The target is a nitroreductase from Ktedonobacterales: MALEIPSKPRGLLYLGFMVPRYLYCWHLGWLFGHRMLMITHIGRKSGLWRQNVLEVVRYDPLTRECIVMAGYGVKSDWYRNIQARPAVEVQVGWQRYVPQQRMLSCEETLRLLEEYRRHHPRLLRALMRVIGYSYDGSPEGLRALSRSLRGVAFRPQ

The starting design is this minibinder: MSITELFILTQVAYQALEFGNEKAAETFVEVLKEYEDDFGGELFKELADEAKEAVKRVYKEKFEQ

Backbone model:
């Protein structure tokens, strides 16, 4: 019965979770443009290669920098893994590269969250509810989120 | 809600379940209910069923250790 509790859900949640991963594995990530990316990283304890599909919250076409957020901040497994060892690869749009990575400051994160709220206020509330953060939509609430979330910028070398 | 936004929200819901937020599946369904006009009732029912199954799986994993 332990095998009935897989690490991954079944059905529509599984399809929604796994379809983007399969698309990136098949080099079809361009279907998402610069709205999502997939990182490949190494488990800090297991040594196994792992992959996560993440939203790109900011894309800069001049530098090709993509910024993502760790919803659980310093407790996010993928975030901790790339702090221990740099991400092996980023796939975004038509590109696949070994990234330069940079951890954002709290102030940079706040400015990005302010921009995100202006463009996607309903989605921000939805994401914070699913993560489990208390977020009331206020400027004070947004500043609290900037201290809990961790931003990471990736760009080609 | 676009299909891309649905995928984004689903990635976050899965990460929340893996993190140990046992209410993430129910919360995901509640959030999608707020977008019901965008999806229609049939899709909402399927997502609710999947969320219930995800909660059962997390519970079995924790209970059977």

All structures here are computed, so read every effect on binding as a prediction rather than a measurement.

Does changing the binder's F to W at position 19 make it bind more tightly or more loosely? More loosely, the prediction says. Like F19, W19 lies in the first helix against target Y72 and K75, so the larger ring seems to add bulk without finding a new partner.

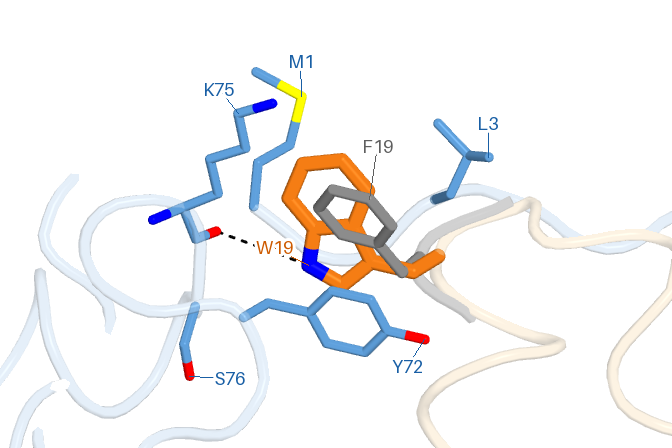
F to W at position 19 near target Y72, K75 and S76, with the old side chain gray, the new one orange and target residues blue. The close-ups each come from a single predicted structure, whose polar contacts are dashed; the text follows the consensus of the predictions, so the two can differ.

How would Y to F at position 35 affect engagement with the target? Predicted engagement is about unchanged. This second-helix ring keeps target R122 and adds A126 when its hydroxyl goes, while some contacts with target R10, L12 and L13 fade elsewhere. The hydroxyl appears dispensable.

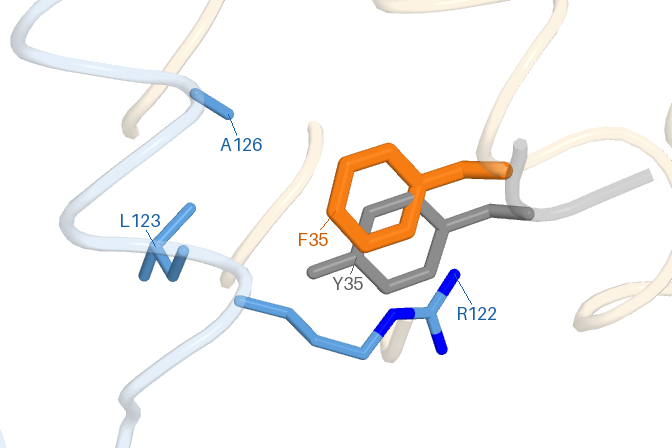
Y to F at position 35, beside target R122, L123 and A126.

Does L to M at position 43 tend to improve or spoil binding? It is predicted to do neither. This third-helix position makes no lasting contact with the target with either side chain.

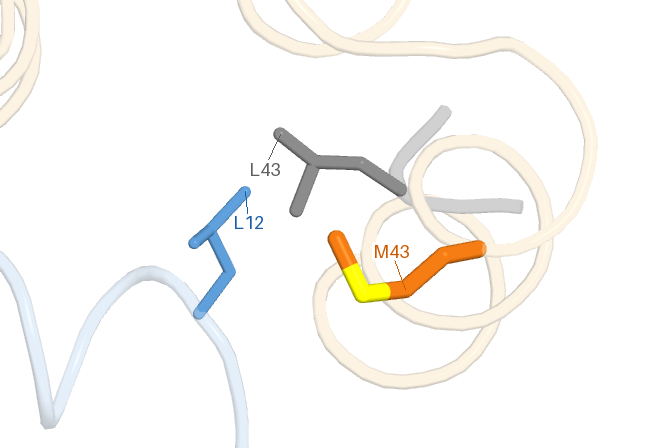
L to M at position 43, with target L12.

Is the interaction likely to be reinforced by L to E at position 9 together with E to Y at position 30? No, it is predicted to be severely undermined. Binder L9 rests on target A126 and L127, and binder E30 forms a salt bridge with target R129, but the mutant cannot be placed on the target reliably. Putting a charge against a hydrophobic patch and removing a charge pair could each do harm.

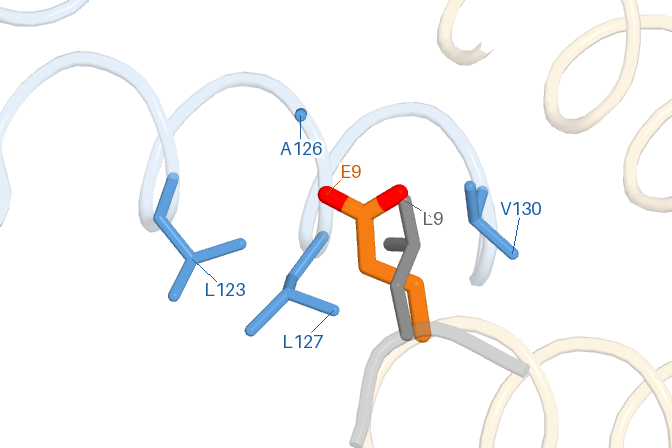
L to E at position 9, with target L123, A126, L127 and V130.

Would a mutant with E to R at position 30 and Y to P at position 35 improve on the best design so far? No, it is a large predicted setback. Binder R30 now sets a positive charge beside target R129, and P35 gives up target R122. Binder N21 also loses its hydrogen bonds to the target backbone. Charge repulsion and proline's tendency to disrupt helices are both plausible causes.

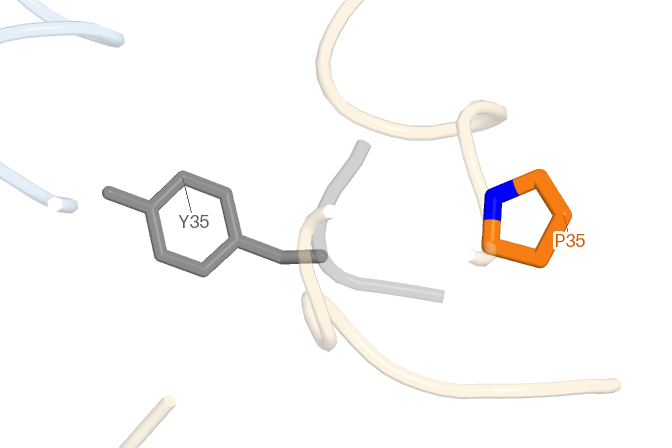
Y to P at position 35, with the old binder laid onto the new pose and no target residue near enough to draw.

Is N to G at position 21, paired with E to L at position 46, deleterious? Yes, according to the prediction. N21, in the loop after the binder's first helix, hydrogen-bonds to the backbone of target V130 and I131, and glycine makes neither bond. Binder L46 settles against target L12, which E46 only grazes. The lost loop anchor may outweigh that gain, though neither change is tried alone.

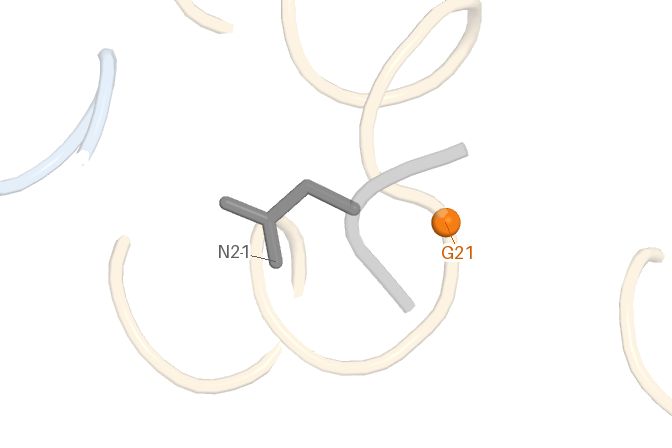
N to G at position 21, with the old binder laid onto the new pose and no target residue within drawing range.

Does E to R at position 61 tighten or loosen binding? Neither; the mutant is expected to bind about as well. Late in the third helix, E61 brushes target P6 and R61 brushes E4 and P6, probably too lightly for the charge to matter.

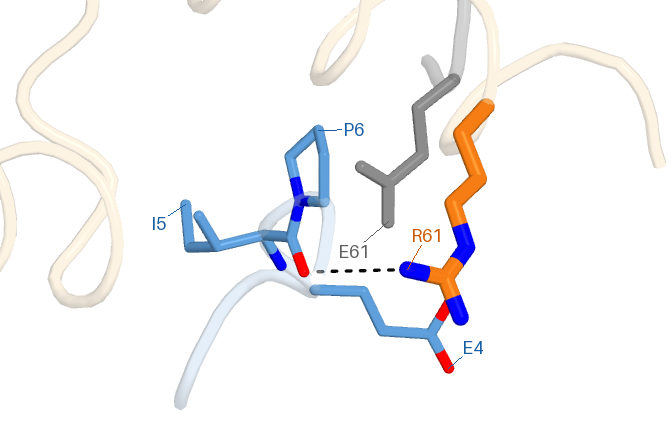
E to R at position 61, near target E4, I5 and P6.

How would A to V at position 24, with E to D at position 64, alter engagement? They leave modelled engagement much the same. Either side chain at 24 only skims target V130, and position 64 has no stable contact. The binder shifts and gives up some packing on target L12 and L13, which suggests those contacts contribute little.

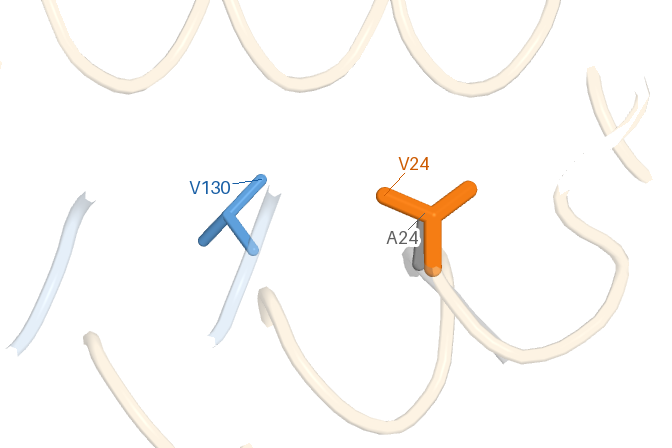
A to V at position 24, next to target V130.

Does F to L at position 28 help or spoil binding? In the model it seems to do neither. The second-helix ring leaves target L13, and the leucine just reaches target V130. New packing of binder L9 on target L123 and binder A51 on target L12 may compensate.

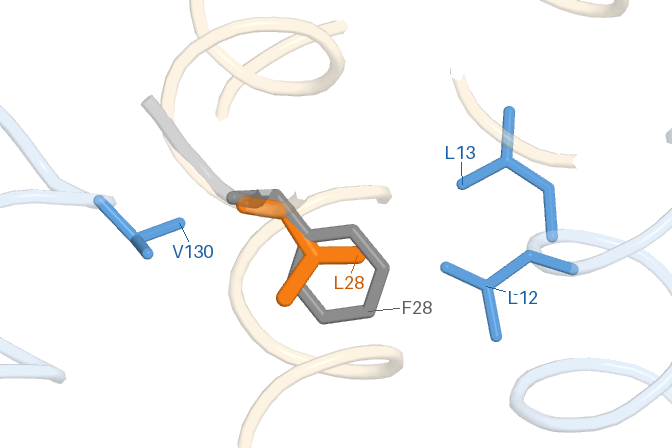
F to L at position 28, with target L12, L13 and V130.

Is the interaction likely to be reinforced by L to Y at position 9? No, the prediction has it undermined. Tyrosine keeps target A126 and L127 and adds V130, so lost packing at this position is not the explanation. This hydrophobic patch may prefer a compact, nonpolar side chain, which would also fit the earlier mutant carrying E9.

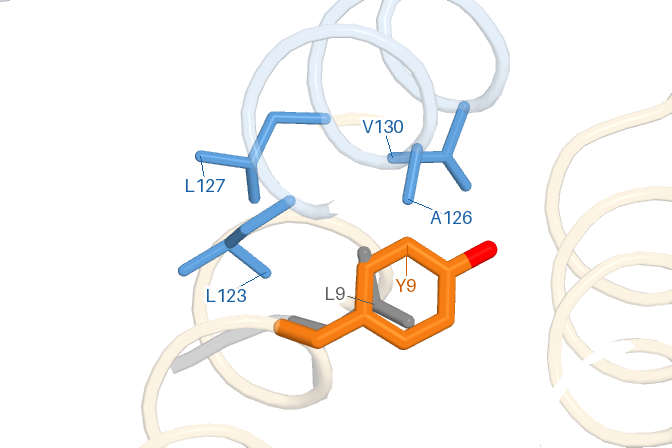
L to Y at position 9, facing target L123, A126, L127 and V130.

Would F to E at position 19 improve our hit? Yes, it is a predicted improvement, and this mutant becomes the best design so far. The pose shifts, and binder E19 keeps target Y72 while no longer packing on K75. The contacts alone do not explain the gain. An acid may suit this partly polar spot near the lysine better than F or W does, although no salt bridge appears.

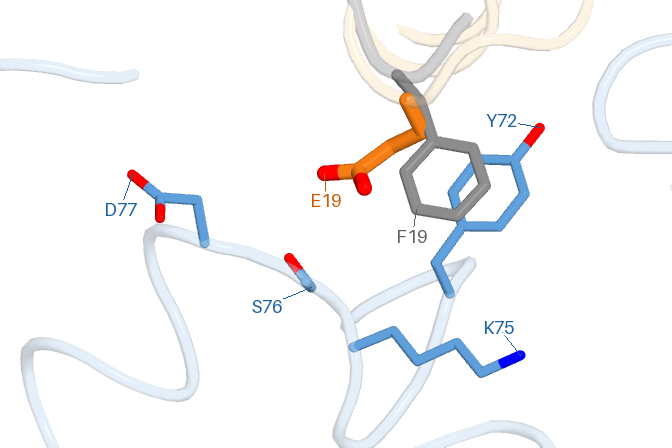
F to E at position 19, with target Y72, K75, S76 and D77.

With E19 carried forward, is E to L at position 34 deleterious? Yes, the predicted loss is large. The second-helix residue keeps its backbone hydrogen bond to target R122, but leucine cannot form the salt bridge with target R129. Binder N21 also loses its bond to target V130. Since this is a single change, it is good evidence that R129 favors an acidic partner here.

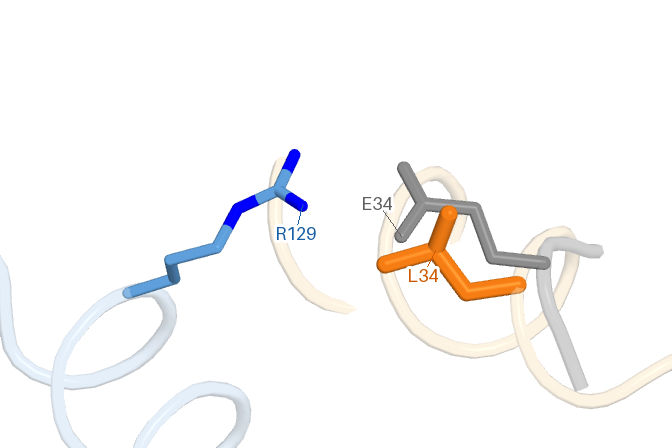
E to L at position 34, beside target R129.

Do Q to A at position 11 and Q to N at position 15 make binding tighter or looser? Tighter, by prediction, and this mutant is now the best design so far. Both positions lie in the first helix. Binder A11 gives up a hydrogen bond to the backbone of target F17, but keeps target P20 and adds V53. Where Q15 makes only glancing contacts, N15 hydrogen-bonds to target N52 and the backbone of V53. The shorter side chains may let the helix sit better against this strand, but the credit belongs to the pair.

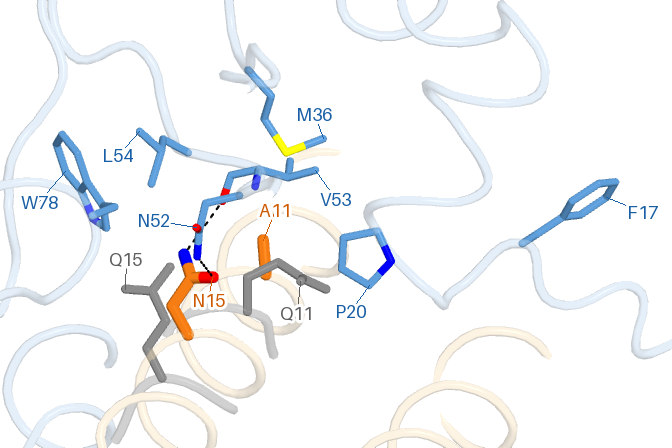
Q to A at position 11 and Q to N at position 15, with target F17, P20, N52 and V53 among those drawn.

How would A to F at position 13 and E to D at position 19 affect engagement? They greatly weaken it in the model. Binder A13 barely reaches target V130, whereas F13 lies against target L13. In the best design so far, binder E19 now packs on target Y72, S76 and D77 and hydrogen-bonds to the D77 backbone. D19 keeps that bond and adds one to S76, but brings its charge close to D77. Repulsion from the shorter acid, crowding from the new ring, or both could be responsible.

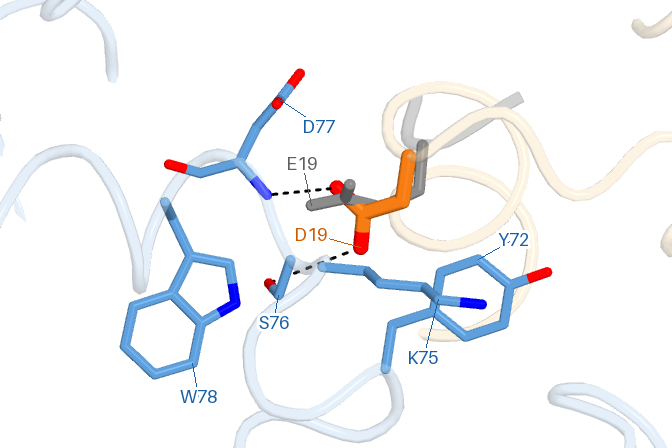
E to D at position 19, with target Y72, K75, S76, D77 and W78.

Do Y to I at position 14 and V to T at position 31 tend to improve or spoil binding? Neither, the prediction suggests. Binder I14 loses the tyrosine's packing on target V19 and P20, while binder T31 keeps target A126 but lets go of R129. Binder E18 trades its links to target R50 and N52 for a salt bridge with target R21, which may offset the losses.

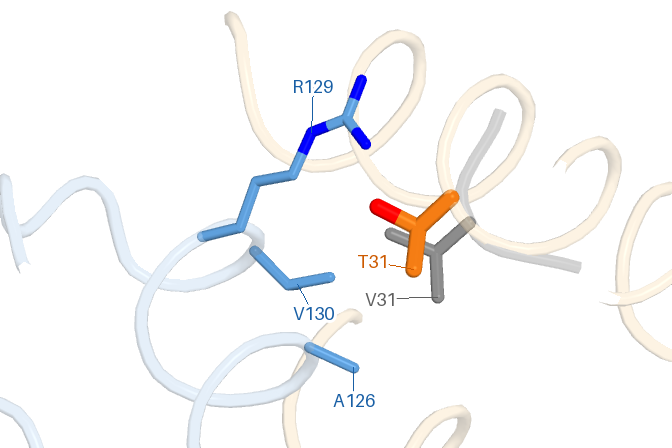
V to T at position 31, near target A126, R129 and V130.

Is the interaction likely to be reinforced by E to R at position 19? No, it is expected to be undermined. Arginine keeps target Y72 but exchanges S76 and D77 for K75, hydrogen-bonding to that residue's backbone. Binder E18 also loses its salt bridge with target R50. A positive side chain beside the lysine is probably a poorer match than glutamate.

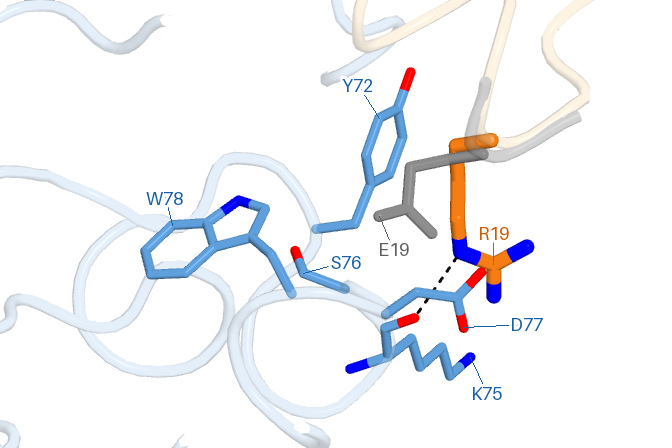
E to R at position 19, with target Y72, K75, S76, D77 and W78.

The best design overall combines F to E at position 19, Q to A at position 11 and Q to N at position 15. It has a confidently modelled interface and is predicted to bind far better than the start: MSITELFILTAVAYNALEEGNEKAAETFVEVLKEYEDDFGGELFKELADEAKEAVKRVYKEKFEQ

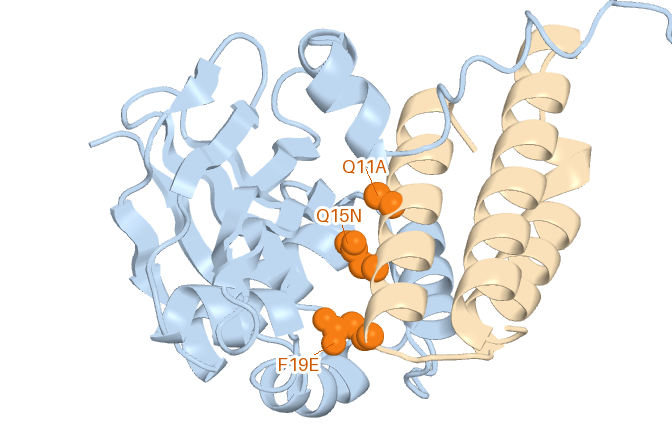
The final complex, with the target pale blue, the binder pale orange and side chains that differ from the start as orange spheres.

The predictions favor a first helix that lays hydrophobic side chains on the target. Binder F7 and I8 meet target M36 and nearby residues and V12 meets L127 and I131, though none of these three is varied. At position 9, leucine suits target A126, L127 and V130 better than tyrosine does. Further along, the models favor small A11 paired with hydrogen-bonding N15 at target N52 and V53. Glutamate is preferred at 19, by target Y72, S76 and D77, over aromatic rings or arginine.

On the second helix, the predictions favor an acid at 34 facing target R129. Evidence from paired changes also supports keeping E30 for that arginine and N21 for the backbone of target I131, and it warrants caution over proline at 35 or F13 combined with D19. The changes tried at binder positions 14, 24, 28, 31, 43, 61 and 64 make little predicted difference.